The target was a DUF2442 domain-containing protein from Fibrobacter, possibly a single domain of it, and the binder was an antibody Fv.

Target: MYREDIEKIEPVNEGLRLSAKDGRTATLFFAMFDRLKQASPEQRLDFRMSFGGLRWDSLDEDISYDSIFEPENFPLRLSIALRPINMSEVARRLGIQQSLMAAYMNGSKHPSPERQKMICDEIHKIGRELLEV

Starting design: VH: DVQLQESGPSLVKPSQTLSLTCSVTGDSVTSGEWSWIRKFPGNRLEYMGFVDRDGNTKYNPSLKSRISITRDTSKNQYYLDLNSVTTEDTATYYCANSSGRYWGQGTLVTVSA VL: DIVLTQSPATLSVTPGNSVSLSCRASQSVSFVLHWYQQKSHESPRLLIKYSTLRMSGIPSRFSGSGSGTDFTLSINSVETEDFGMYFCQQDMELPVTFGGGTKLEIK

Computed backbone of the complex, before any changes:
Amino acid sequence: MYREDIEKIEPVNEGLRLSAKDGRTATLFFAMFDRLKQASPEQRLDFRMSFGGLRWDSLDEDISYDSIFEPENFPLRLSIALRPINMSEVARRLGIQQSLMAAYMNGSKHPSPERQKMICDEIHKIGRELLEV
Amino acid sequence: DVQLQESGPSLVKPSQTLSLTCSVTGDSVTSGEWSWIRKFPGNRLEYMGFVDRDGNTKYNPSLKSRISITRDTSKNQYYLDLNSVTTEDTATYYCANSSGRYWGQGTLVTVSA
Amino acid sequence: DIVLTQSPATLSVTPGNSVSLSCRASQSVSFVLHWYQQKSHESPRLLIKYSTLRMSGIPSRFSGSGSGTDFTLSINSVETEDFGMYFCQQDMELPVTFGGGTKLEIK
Repeated sequence: MYREDIEKIEPVNEGLRLSAKDGRTATLFFAMFDRLKQASPEQRLDFRMSFGGLRWDSLDEDISYDSIFEPENFPLRLSIALRPINMSEVARRLGIQQSLMAAYMNGSKHPSPERQKMICDEIHKIGRELLEV
Repeated sequence: DVQLQESGPSLVKPSQTLSLTCSVTGDSVTSGEWSWIRKFPGNRLEYMGFVDRDGNTKYNPSLKSRISITRDTSKNQYYLDLNSVTTEDTATYYCANSSGRYWGQGTLVTVSA
Repeated sequence: DIVLTQSPATLSVTPGNSVSLSCRASQSVSFVLHWYQQKSHESPRLLIKYSTLRMSGIPSRFSGSGSGTDFTLSINSVETEDFGMYFCQQDMELPVTFGGGTKLEIK
């Protein structure tokens, strides 16, 4: 999903509601993100629409449109995109219990934003390694 | 504090390429999103395009085949190239960050034979 | 392209009086509408972001309102330093577009 797919963005109940041109809507709640939770009301609205998501320059925060519209499907999206990737090995490299990684992949538990970043960074590292094959 | 400064020729002949430089201080050119805007005689503003933090560009369709926006991270600068200019390209050219918070002083470019 | 129509083109006012400047979009831009001031020989200055968010350092006599297609910049008790051009800008759809401007001048 890219900026051109967004039809509407509006402030609502301590967050932002986005409407896509395909008819989907989603709400970004500021309280779900530590930097936005701690930000002033003025800082929370001081964002811009970048190519792939919303950017708060003063907070150094990026939130992708995909993560706003499909937050509950994050483990499923990782599962589909990561079929070539051994997620047990990712868990081992990061020191994450295998049963917890499995719970992330099937959606029964959700990683923290920091844990999500660690997992995504390791996946990107593996992707760079695969380019060397 | 972010500061922007345009530099380049004030006079360009028709059919030539207009090339401008924006020098950025107080921020890295790779940490921001950077734009070119021009103001025609008669106070009409036109958003020309931008380059994002990843180096992707978007241009006004009215300029699509003539415009190029590039960056040089070692000099902390970004550039405008506008090809095949005509007298209708005579304007004051501004560099700005894409949020509109920081602007250069602007440089008048006259296209004349 | 989204066309922004500003009215009036020129607004003459005595300092101390209040004014409202209009910006109308050709289609909805949600609240993604910004206001700039430009005085002679100066660069544009961002006043209001996202229809209503006044930027740091902008006097409280400036306020913005509206959403969708109809937007207003209000200046309560105009001061002599307020005279100049005012532009609206939409950043909802690419290409980014500006209004034609309203000139605020002394009566």

Binder residues carry H: or L: for the heavy or light chain, target residues have no prefix, and numbering is sequential along each chain. All structures and changes in binding were computed, and none was checked by measurement.

The light chain made most of the starting contacts. CDR-L1 lay along target residues K8 to P11, CDR-L2 and framework residue L:K49 met E42 and L45 to F47, and CDR-L3 reached R3, I6 to K8, K21 and M49. The heavy chain touched F51 and formed salt bridges from H:E33 to R48, H:R53 to D62 and H:R101 to D46. Each trial was compared with the parent sequence, the best design up to that point.

## Trial 1: L:L94M

The CDR-L3 replacement L:L94M ranked about level with the parent sequence and was not kept. Leucine had packed against R3, whereas the more flexible methionine made no lasting target contact. The binder also adopted a different pose, so the tie said little about this contact alone.

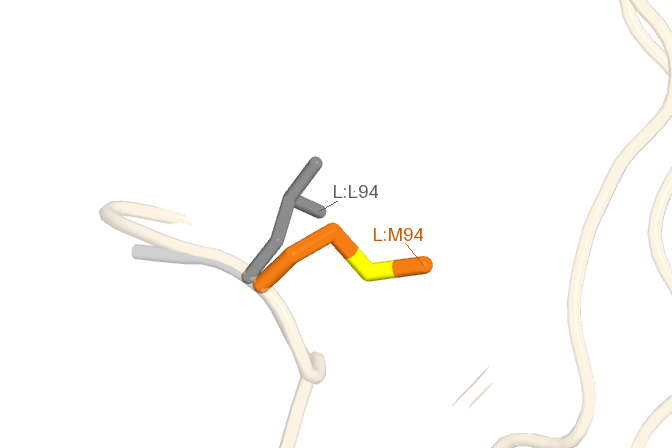
L:L94M with the old binder laid onto the new pose, the old side chain gray and the new one orange; target residues, blue in the close-ups, are too distant to appear. These views use one predicted model apiece and draw its polar contacts as dashes; some don't hold up in repeat predictions, and the text doesn't count them.

## Trial 2: H:K58D and L:S30H

Combining H:K58D in CDR-H2 with L:S30H in CDR-L1 gave a far poorer predicted binder. The lysine had rested against F51, and the serine had touched K8 and hydrogen-bonded to the I9 backbone. The variant could not be placed reliably. A short acid may have lost the aromatic packing, or histidine may have crowded the target strand, but the effects were not separated.

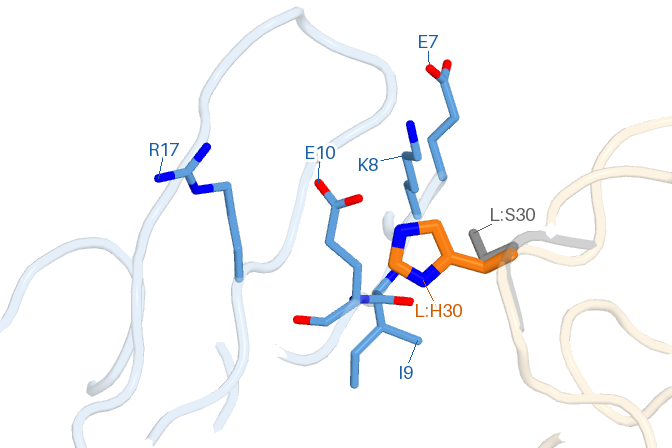
L:S30H laid onto the parent's pose, with target E7, K8, I9, E10 and R17.

## Trial 3: H:R101S

H:R101S, in CDR-H3, was predicted to be harmless but brought no gain, and the parent sequence stayed. Serine gave up arginine's salt bridge to D46 and found no steady partner. The bridge appeared dispensable, perhaps because L:K49 also paired with D46.

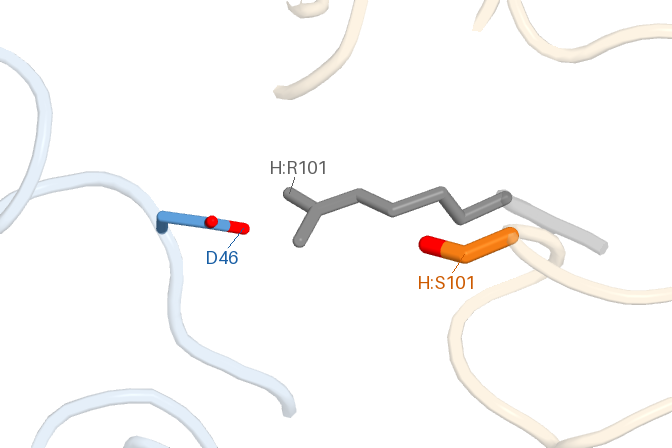
H:R101S beside target D46.

## Trial 4: H:R53L

H:R53L, in CDR-H2, was predicted to weaken binding greatly. Arginine had formed a salt bridge with D62 while lying near the like charges of R48 and R55. Leucine removed both attraction and repulsion, and no dependable pose remained, suggesting that the bridge outweighed the cost of the positive neighbors.

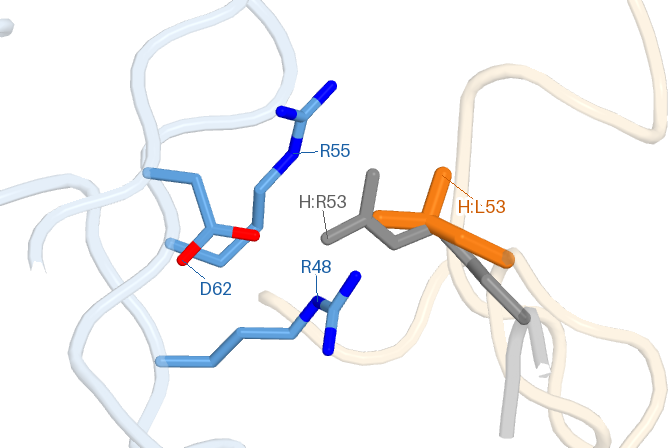
H:R53L with target R48, R55 and D62.

## Trial 5: H:R53W

H:R53W, at the same position, also ranked far worse. Tryptophan can stack against arginines such as R48 and R55, but it offered no charge for D62, and its binding mode was unresolved. Bulk did not seem to substitute for the ion pair.

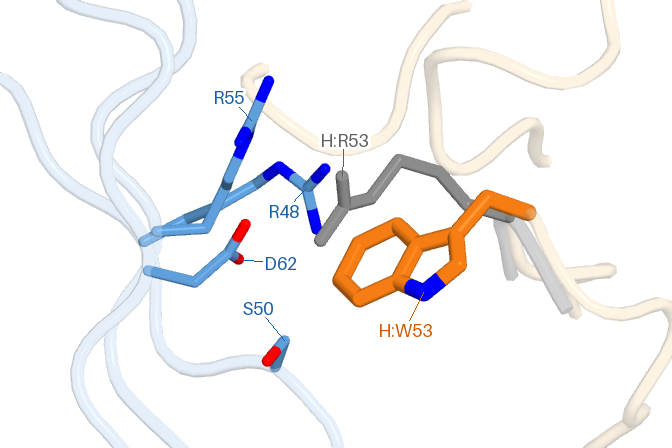
H:R53W laid onto the parent's pose, with target R48, S50, R55 and D62.

## Trial 6: H:R53S and L:D91H

H:R53S together with L:D91H in CDR-L3 was predicted to be very harmful, leaving the complex poorly defined. L:D91 had held R3 through a salt bridge and a backbone hydrogen bond. Each replacement removed a charged partner, one for D62 and one for R3. Since other changes at H:R53 had been damaging alone, the histidine's share was unknown.

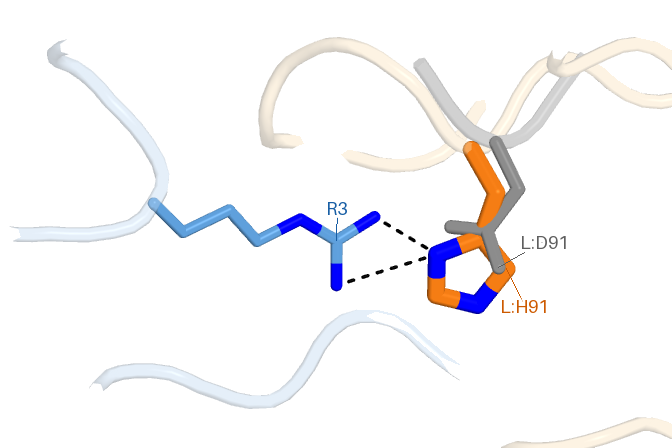
L:D91H beside target R3.

## Trial 7: H:S99N and L:M92L

H:S99N in CDR-H3 with L:M92L in CDR-L3 produced a better predicted binder, which became the parent sequence. Serine had lacked a steady contact, while the longer asparagine packed on R48 and hydrogen-bonded to D57. Leucine retained methionine's contacts with E7 and M49 but not those with I6 and K8. The added polar contact or the less flexible hydrophobic side chain could have accounted for the gain.

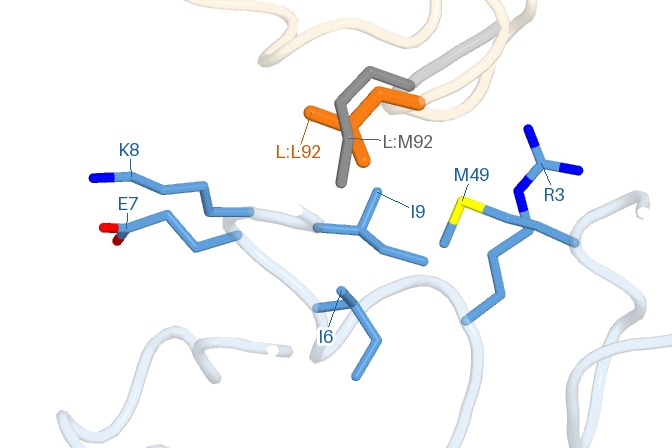
L:M92L with target R3, I6 to I9 and M49.

## Trial 8: L:K49L and L:L94I

With framework replacement L:K49L and CDR-L3 replacement L:L94I, the design ranked far worse and had no trustworthy pose. Lysine had bridged to D46 and hydrogen-bonded to the F47 backbone, neither of which a leucine side chain can do. That loss seemed the likelier cause, although isoleucine's different branching could have disturbed packing on R3.

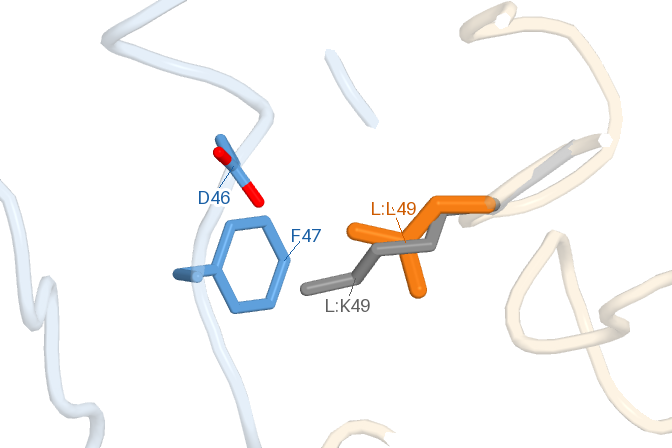
L:K49L laid onto the parent's pose, with target D46 and F47.

## Trial 9: L:L94M

Tried again on the newer parent sequence, L:L94M was predicted to weaken binding and was dropped. Methionine packed on R3 as leucine had, so the contacts did not explain the decline. The same replacement had been neutral in trial 1, suggesting a dependence on the surrounding sequence or pose.

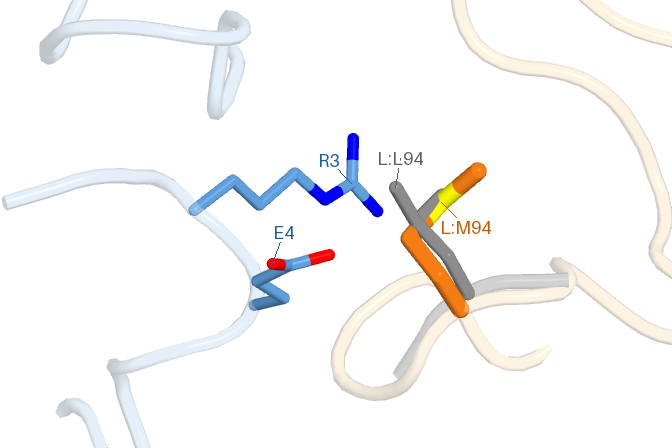
L:L94M with target R3 and E4.

## Trial 10: H:D52R and H:N99E

H:D52R in CDR-H2 plus H:N99E in CDR-H3 made a much poorer predicted binder, with an uncertain orientation. The aspartate had only grazed F51, and the asparagine had contacted R48 and D57. Glutamate may have been repelled by D57, or the large arginine may have fitted badly beside H:R53.

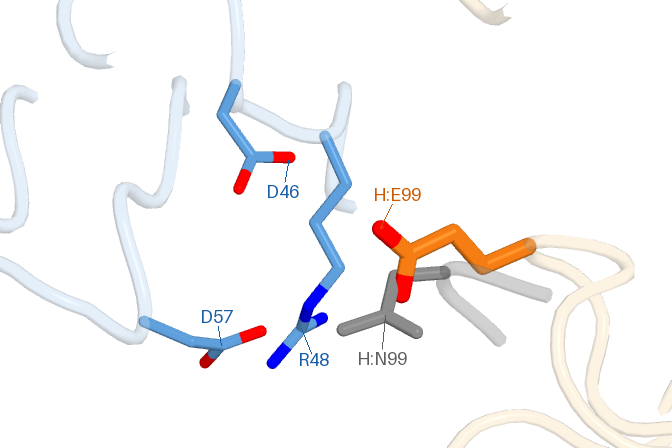
H:N99E with target D46, R48 and D57.

## Trial 11: H:R101N and L:E93Q

H:R101N in CDR-H3 and L:E93Q in CDR-L3 were jointly predicted to be helpful, and both were carried forward. Asparagine made no stable contact in place of the D46 salt bridge, a loss already tolerated in trial 3. Glutamine exchanged glutamate's salt bridge with K21 for hydrogen bonds to K21 and the I6 backbone. An amide can donate as well as accept hydrogen bonds, which may have suited this site, though its contribution was not isolated. Elsewhere, H:N56 gained packing on F51 and H:N99 lost its bond to D57.

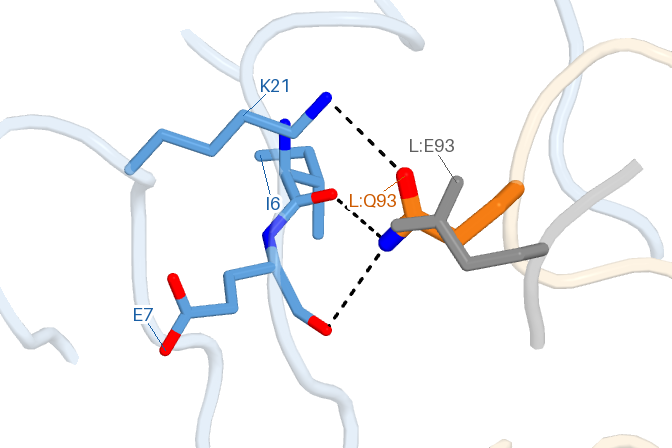
L:E93Q with target I6, E7 and K21.

## Trial 12: L:K49S and L:D91G

Pairing L:K49S in the framework with L:D91G in CDR-L3 was predicted to weaken binding sharply. The small side chains could not reproduce the salt bridges to D46 and R3, and no convincing pose emerged. Either loss could have been responsible, and glycine may also have loosened the loop.

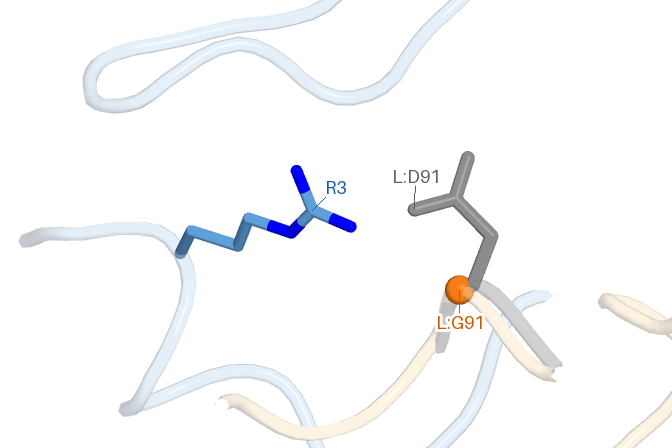
L:D91G beside target R3.

## Trial 13: L:F31W

L:F31W, in CDR-L1, ranked far worse. Phenylalanine had packed on I9, E10, P11 and F47. Tryptophan kept the last three, reached L45 and hydrogen-bonded to the I9 backbone instead of packing there. H:E33 also gained a hydrogen bond to S50, and L:L92 packing on E7. These contacts did not explain the drop, although the larger ring may have strained the fit.

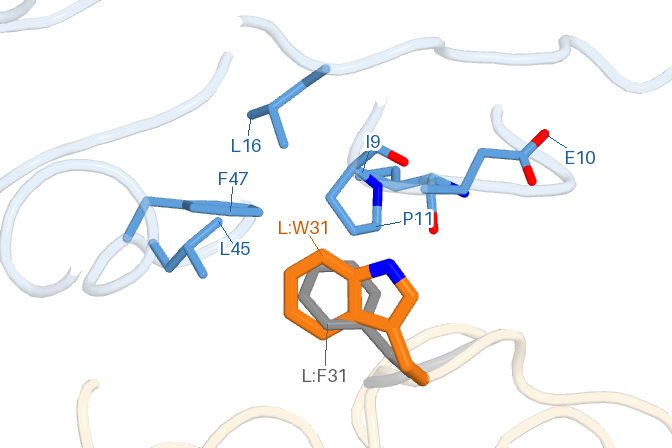
L:F31W with target I9, E10, P11, L16, L45 and F47.

## Trial 14: L:Y50T

L:Y50T, in CDR-L2, was predicted to strengthen binding and entered the parent sequence. Tyrosine had packed on F47 and hydrogen-bonded to its backbone. Threonine kept the packing but bonded to the L45 backbone instead. L:S30 and L:L92 gained packing on I9, as did L:K49 on D46, while H:N56 left F51. The smaller side chain may have let the light chain settle closer.

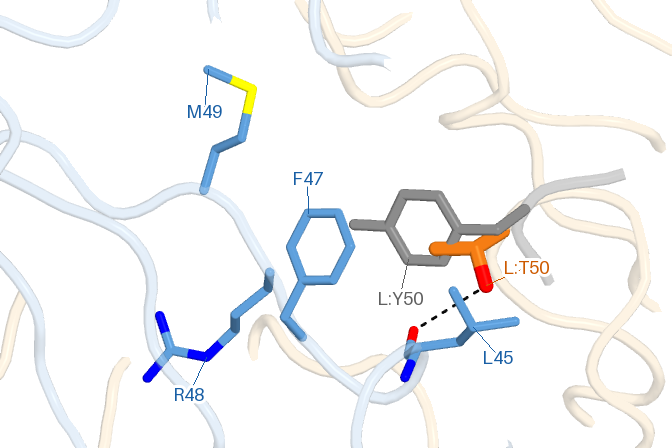
L:Y50T with target L45, F47, R48 and M49.

## Trial 15: H:S31G

H:S31G, in CDR-H1, left predicted binding essentially unchanged and was not adopted. Neither residue contacted the target consistently, so the serine hydroxyl probably added little.

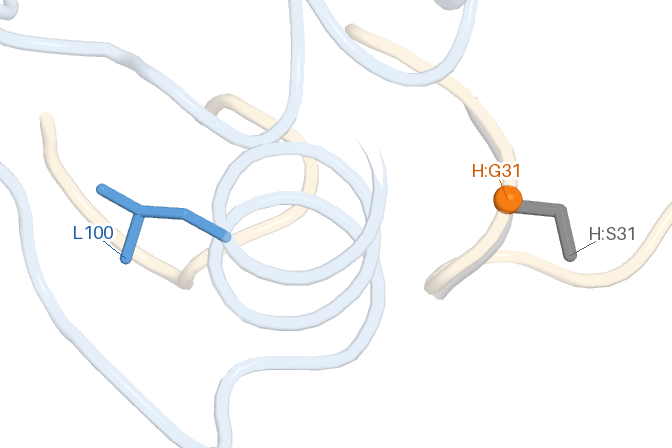
H:S31G with target L100.

## The resulting design

The best design came from trial 14 and carried H:S99N, H:R101N, L:Y50T, L:M92L and L:E93Q. It ranked far better than the start, and its interface was predicted with confidence.

Final design: VH: DVQLQESGPSLVKPSQTLSLTCSVTGDSVTSGEWSWIRKFPGNRLEYMGFVDRDGNTKYNPSLKSRISITRDTSKNQYYLDLNSVTTEDTATYYCANSNGNYWGQGTLVTVSA VL: DIVLTQSPATLSVTPGNSVSLSCRASQSVSFVLHWYQQKSHESPRLLIKTSTLRMSGIPSRFSGSGSGTDFTLSINSVETEDFGMYFCQQDLQLPVTFGGGTKLEIK

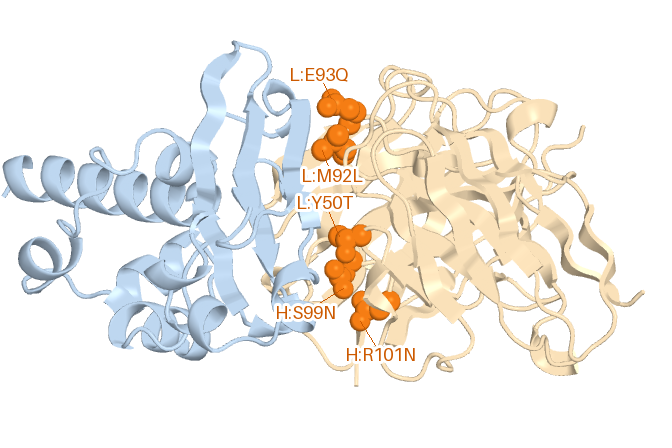
The final complex, with the target pale blue, the binder pale orange and side chains differing from the start as orange spheres.

## What the predictions favored

The predictions favored charged partners around a closely fitted light chain. The clearest preference was for arginine at H:53, opposite D62. L:K49 against D46 and L:D91 against R3 also appeared worth keeping, although both were changed only alongside other replacements. H:E33 paired with R48 and H:D54 with R115 in the final model, but neither was varied. H:101 needed no charge.

For packing, the models preferred phenylalanine at L:31, against I9 to P11, L45 and F47, and a small threonine at L:50, bonded to the L45 backbone. Leucine suited L:94 beside R3. Leucine at L:92 against I9 and M49, glutamine at L:93 between I6 and K21, and asparagine at H:99 were supported only as parts of pairs, and the last ended without a steady contact.

The predictions argued against uncharged side chains at H:53, tryptophan at L:31 and, less strongly, methionine at L:94. They also disfavored every combination that removed the charge of L:K49 or L:D91, along with the pairs H:K58D with L:S30H and H:D52R with H:N99E.